Antibody Fv variants against Magnetococcus rubredoxin

The binder covered the cysteine-bearing loops of Magnetococcus rubredoxin, along with an adjoining acidic strand and a short helix.

Target: MGVWCCMSCEYEYDEEVGSTATGIVAGTDFDTLPKDWRCPVCGLSKEHFQSEDMLRGESPIELADADDEEIEF

Starting Fv: VH: EVQLVESGGGLVQPGGSLRLSCAASGFTIGKSGMHWVRQAPGKGLEWVARILSLDDIIRYADSVKGRFTISADTSKNTAYLQMNSLRAEDTAVYYCAKALFVERRISGFVWGQGTLVTVSS VL: DIQMTQSPSSLSASVGDRVTITCRASQDISIFGINFLAWYQQKPGKAPKLLIYWASNLESGVPSRFSGSGSGTDFTLTISSLQPEDFATYYCQQQLHLSTTFGQGTKVEIK

Computed backbone of the complex, before any changes:
């Protein structure tokens, strides 16, 4: 279970929480959302979403890890 | 015309509390992230918190986690920042900001005028 | 968090000068070909004003003497011919997902 972030707006889909705005129950994996599911804020498709884990340090983009890494800069 | 009006700043002792308000007009909050950004006297801009009222998506800066709470009341079109356990280093002008979008992609902020919070004995 | 470092911290210039301010991100801030980098102007006692979004796009109503360039981690704001109203502090901002951070600012002063 994780968080999936829209890459054009501020919306975040949390698999543990689901989405009241789009009628998705808690515990629904992002990959299992309907193909036509869209960000409730910007309307973009699932392909514009990226996992938080990827954004934090597994991407070629090399995003910083979580808040407690100040020493490791 | 988009307008953001902050209020609730003032002088408070260390360990005290204040609640800031950001009244929005010209748009409906909910799909726009509402942000607080602060600026200590003579210093740069520091992001504090964001709320996206659609699905209540909230994030905080590490410097304020556990002490500050961001919230929104969509019926009043207003965002809030509850600041507890205030410290001298929290002294700043607090700006409310709204995310802007071009072609559905985030492009920057529009800002309110700011409200001054002074934490001193 | 992504650190944003501006250079210089301050500069003195005359009306008519070309001014260049740089901003470096500690990590690549581009996604799908868009650099999530904004530039702001702030005058004393005022809120910041958006100048440039997505590194190079001029916000509506901003004079064309302002321009932005760069990609990935290295970005530049240029004022082609400095005017009296341009003496201010300038900030870069990254808005890549999860959080946003600002550069420490560059103060542009009259020589």

All structures and binding outcomes here were computed, and none was measured. Binder residues carry H: (heavy) or L: (light) and are numbered sequentially along each chain; target residues have no prefix. Each variant was compared with the parent sequence, the best design up to that point.

The first variant was H:L52Y/L:L98V. H:L52 lay against Y11 and V41, and L:L98 against E52 and R56. The pair made predicted binding far weaker. No reliable pose emerged, so any crowding by the larger tyrosine remained conjecture.

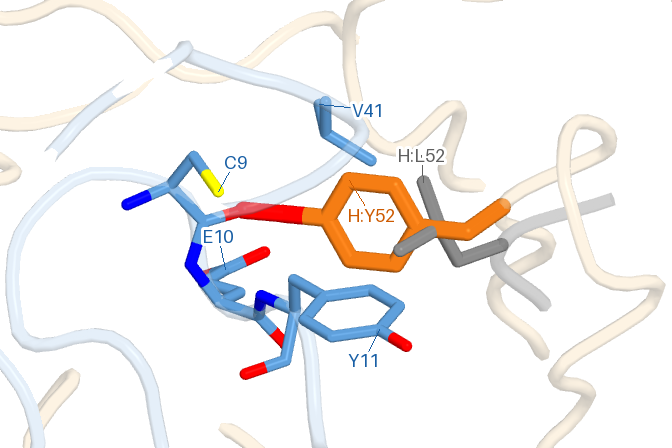
H:L52Y beside E10, Y11 and V41, with the old side chain gray, the new one orange and target residues blue. Dashes in these pictures mark polar contacts in a single prediction; the discussion ignores those that don't recur across predictions.

In H:I57Y/H:F101L/L:F32I, the isoleucine had touched Y11 and E12, H:F101 had touched C9, and L:F32 had touched M7. One would expect this variant to bind far more weakly than the parent. The model could not place it with confidence, leaving the three swaps unresolved.

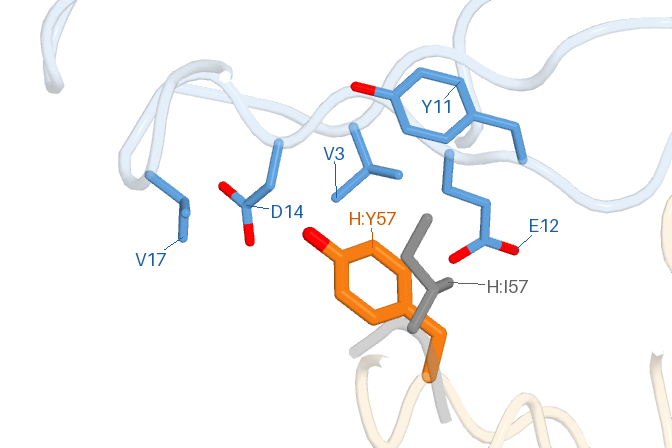
H:I57Y near Y11 and E12.

H:R105L/L:Q27I replaced an arginine resting on S8 and a glutamine with no lasting target contact. The predicted effect on binding was unfavorable. H:L105 still met S8 and L:I27 remained uninvolved, so the contacts offered no explanation.

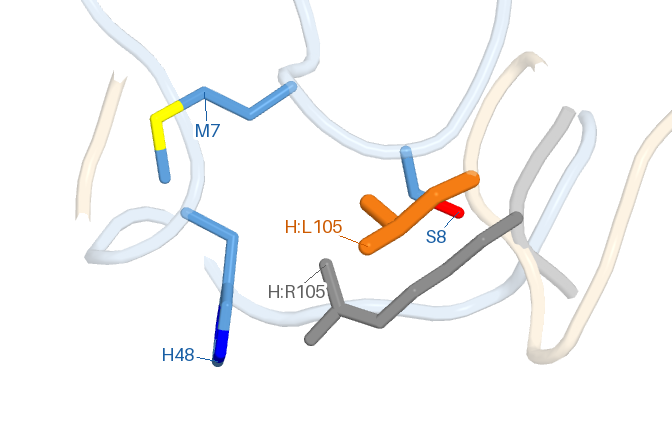
H:R105L near M7 and S8.

Next came H:D55E/L:I31V. H:D55 hydrogen-bonded to Y11, S19 and the backbone of T20 and A21, while L:I31 touched M7. The modelled result was improved binding, and this became the parent. Both new residues kept those contacts; H:R104 gained L44 and H:L52 lost V41. The longer carboxylate side chain may have reached its partners more comfortably, but neither swap was tested alone.

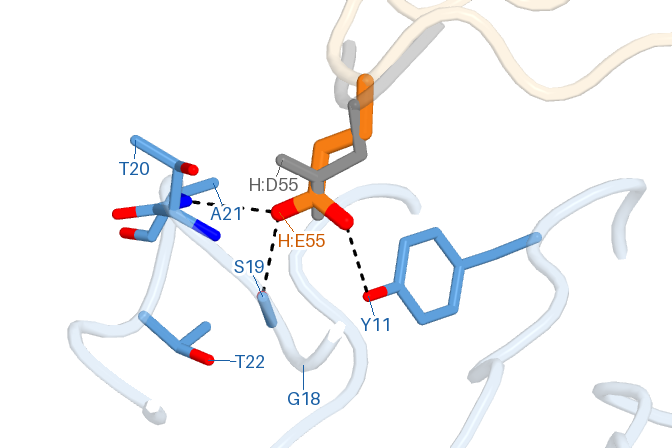
H:D55E beside Y11, S19, T20 and A21.

H:R104E/L:F36R changed an arginine lying on C42 and L44 and a phenylalanine that only grazed M7 and S8. Predicted affinity rose, and both swaps were carried forward. H:E104 made a backbone hydrogen bond to S8, and L:R36 bonded to the M7 backbone. Arginine can donate to a carbonyl where phenylalanine cannot, so better polar pairing along this loop plausibly contributed.

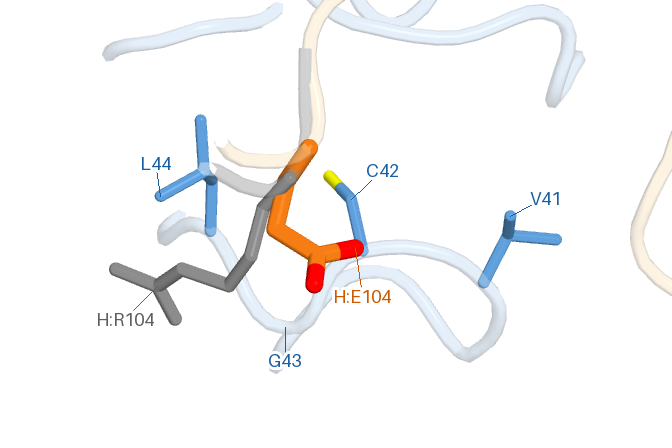
H:R104E near C42 and L44.

In L:H97L/L:T100R, the histidine had touched C5, E10 and E12 and bonded to the backbone of C6 and C9; the threonine had no stable contact. The swaps produced looser predicted binding. The pose shifted, with L:L97 against L55 and R56 and L:R100 in a salt bridge with E10. That new charge pair apparently did not offset the rearrangement.

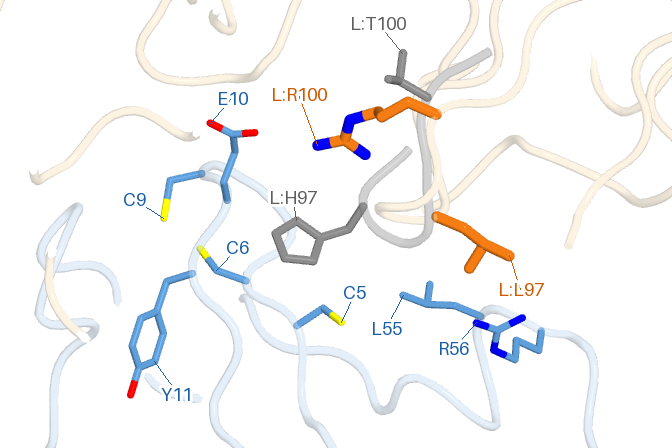
L:H97L/L:T100R with C6, C9, E10, L55 and R56.

H:K31R/H:G33P altered a lysine that bonded to the P40 backbone and touched V41, and a glycine whose backbone bonded to E10. This made computed binding much weaker. In a shifted pose, H:R31 kept P40 but lost V41, while H:P33 merely pressed against E10. Proline has no backbone NH to donate, a likely part of the cost.

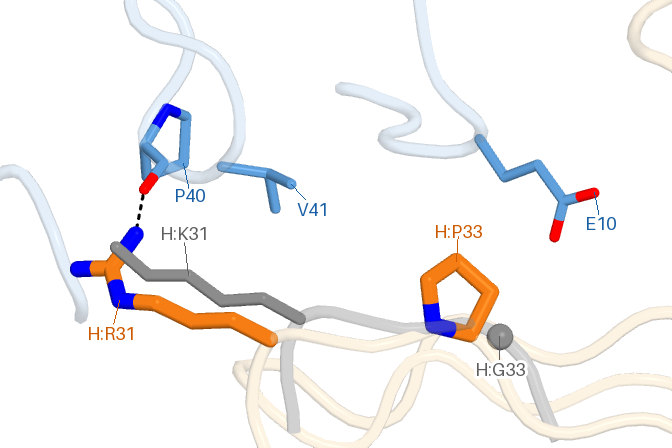
H:K31R/H:G33P with E10, P40 and V41.

For H:E55L/L:L98S, the glutamate had bonded to Y11 and the S19–A21 loop, and the leucine had covered E52, L55 and R56. One would expect far weaker binding than the parent's. H:L55 lay against Y11, P40 and V41 without the hydrogen bonds, and L:S98 left the helix for a bond to E12. Losing either the polar network or the helix packing could have been responsible.

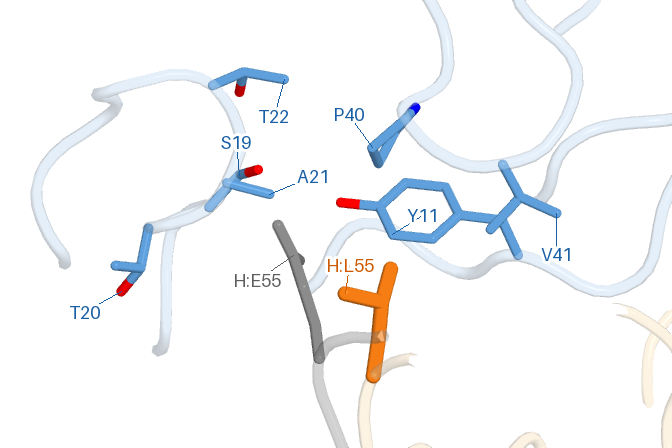
H:E55L with Y11, S19, A21, P40 and V41.

H:F101V/H:E104G/H:R105T changed three CDR-H3 residues: the phenylalanine on C9, the glutamate bonded through its backbone to S8, and the arginine now just brushing S8. The predicted effect was favorable, and all three entered the parent. H:V101 made no lasting contact, H:G104 skimmed S8, C9 and C42, and H:T105 rested on S8. H:I106 gained C9. Smaller side chains perhaps let the loop settle better, and removing a glutamate may have suited this acidic target.

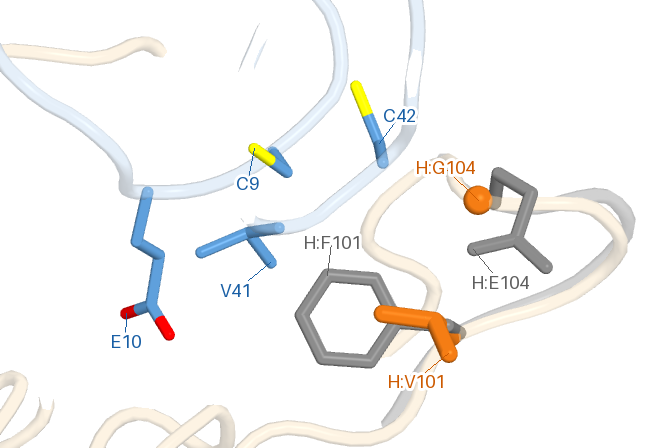
H:F101V/H:E104G near C9, V41 and C42.

In H:G33T/H:H35S/L:L98I, both heavy-chain residues had hydrogen-bonded to E10, and the leucine had lain along the helix. The modelled result was much poorer binding. H:T33 bonded to E10, but H:S35 made no stable contact, probably being too short. L:I98 touched E12 and E52 but not L55 or R56. The H:K31–P40 and H:E55–Y11 bonds also disappeared, suggesting a disturbance beyond the swapped sites.

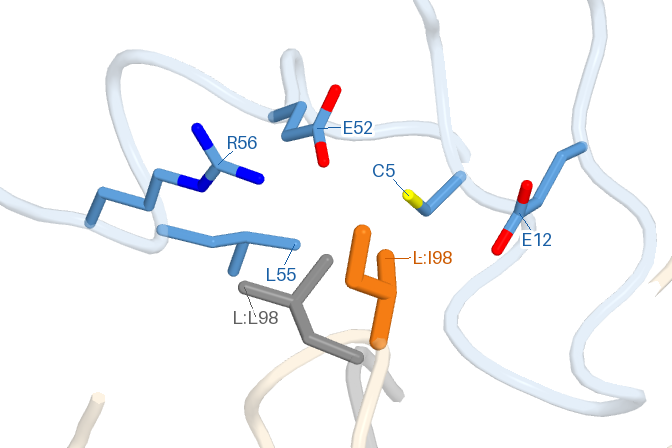
L:L98I with E12, E52, L55 and R56.

H:G33A/H:I57S replaced the glycine bonded to E10 and the isoleucine covering Y11 and E12. Predicted affinity fell steeply. H:A33 kept the backbone bond and added packing on E10. H:S57 bonded to E12 but left Y11, which also lost its bond from H:E55. The isoleucine may have helped hold that ring in place.

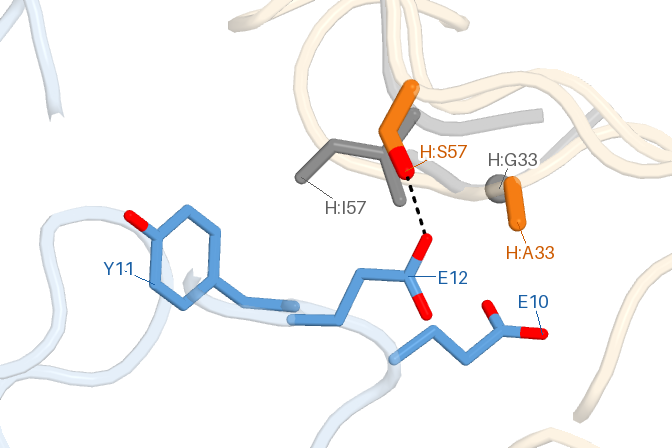
H:G33A/H:I57S with E10, Y11 and E12.

In H:K31R/H:R50F/H:L52K, the lysine had met P40 and V41, the arginine had touched E10 and paired with E12, and the leucine had rested on Y11. The swaps produced far looser predicted binding, with no dependable pose. Removing a salt bridge and putting a charge at a hydrophobic contact were both plausible causes.

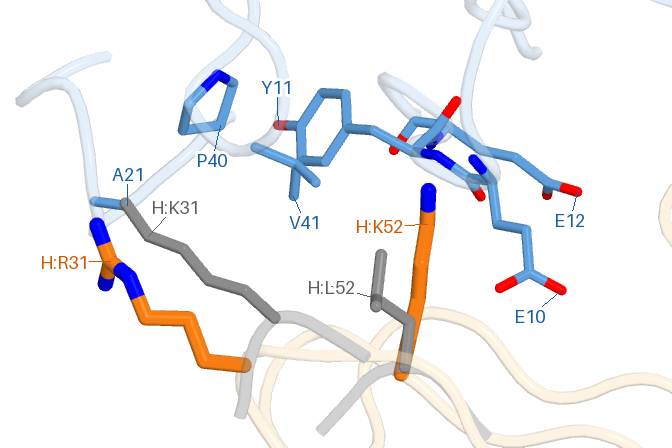
H:K31R/H:L52K overlaid on the parent's pose, near Y11, P40 and V41.

H:R59G/L:F32A/L:R36G removed salt bridges to E12 and E52, an aromatic ring against M7 and H48, and a hydrogen bond to the M7 backbone, respectively. This made modelled binding far weaker. The variant's placement was uncertain, but such small residues presumably could not replace those interactions.

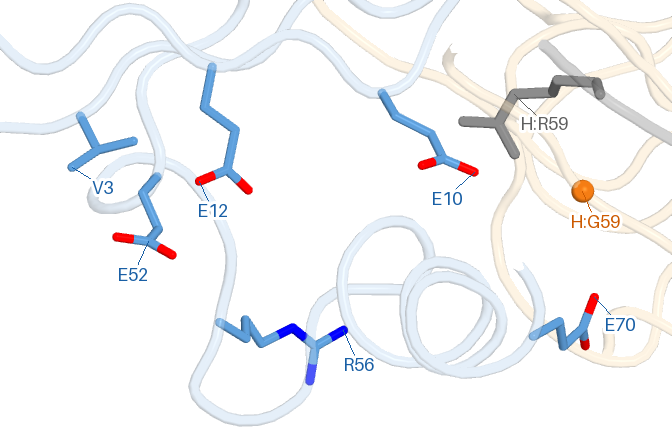
H:R59G near E12, E52 and R56.

In H:L52F/H:L54Y/L:H97L, the leucines had touched Y11 and P40 respectively, while the histidine now touched M7 and bonded to the backbone of C6 and M7. One would expect much weaker binding from this variant. H:F52 spread over E10, Y11 and V41, H:Y54 covered A21, P40 and V41, and L:L97 moved to the helix. H:K31 lost both P40 and V41, possibly displaced by the bulkier rings.

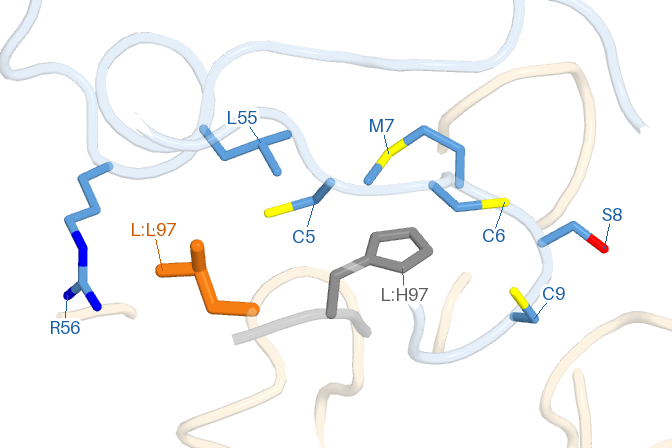
L:H97L with C6, M7, L55 and R56.

H:G33A/H:V102A/L:H97L changed the glycine at E10, a valine without stable target contact, and the histidine at C6 and M7. The predicted effect on binding was about nil, and the parent was kept. H:A33 retained its E10 bond, H:A102 stayed uninvolved, and L:L97 again met L55 and R56, perhaps compensating for the lost backbone bonds. Tolerance of H:G33A and L:H97L here suggested that their earlier partner swaps caused much of those losses, though none was isolated.

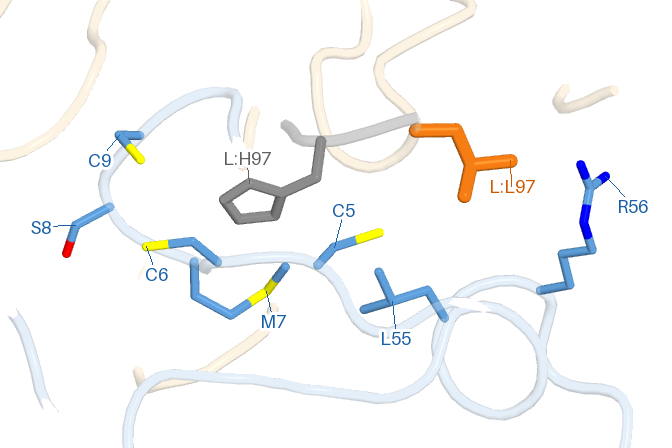
L:H97L among C6, M7, S8, L55 and R56.

The best design overall carried H:D55E/H:F101V/H:R104G/H:R105T/L:I31V/L:F36R. It had a confidently modelled interface and was predicted to bind far better than the start.

Final Fv: VH: EVQLVESGGGLVQPGGSLRLSCAASGFTIGKSGMHWVRQAPGKGLEWVARILSLEDIIRYADSVKGRFTISADTSKNTAYLQMNSLRAEDTAVYYCAKALVVEGTISGFVWGQGTLVTVSS VL: DIQMTQSPSSLSASVGDRVTITCRASQDISVFGINRLAWYQQKPGKAPKLLIYWASNLESGVPSRFSGSGSGTDFTLTISSLQPEDFATYYCQQQLHLSTTFGQGTKVEIK

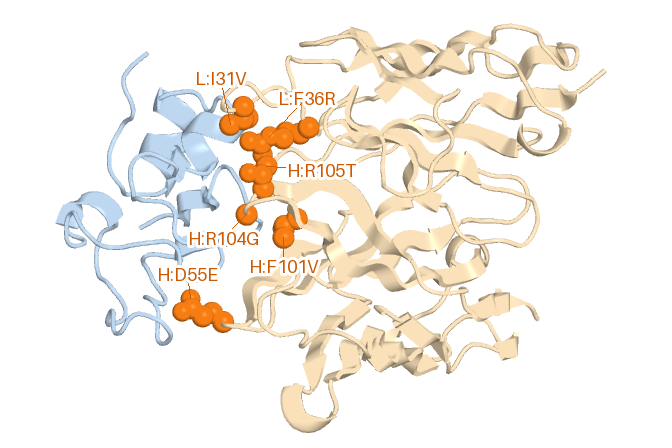
The final complex, with the target pale blue, the binder pale orange and side chains that differ from the start as orange spheres.

Because swaps always came in groups, the preferences for individual positions remained inferences. Around Y11 and the S19–A21 loop, the predictions favored a carboxylate at H:55 flanked by aliphatic H:L52, H:L54 and H:I57. At the acidic strand they favored glycine or possibly alanine at H:33, with its backbone NH free for E10, supported by H:H35 and by H:R50 and H:R59 pairing with E12. H:K31 held the P40–V41 edge.

Along M7–C9, the favored arrangement was compact CDR-H3 residues beside H:I106, hydrophobic L:V31 and L:F32 on M7, and a hydrogen-bond donor at L:36. Leucine at L:98 suited the helix, while L:97 appeared more negotiable. The predictions argued against aromatics at H:52, H:54 or H:57, proline or threonine at H:33, stripping out the interface arginines at H:50, H:59 or L:36, and trading the H:55 hydrogen bonds for hydrophobic contact.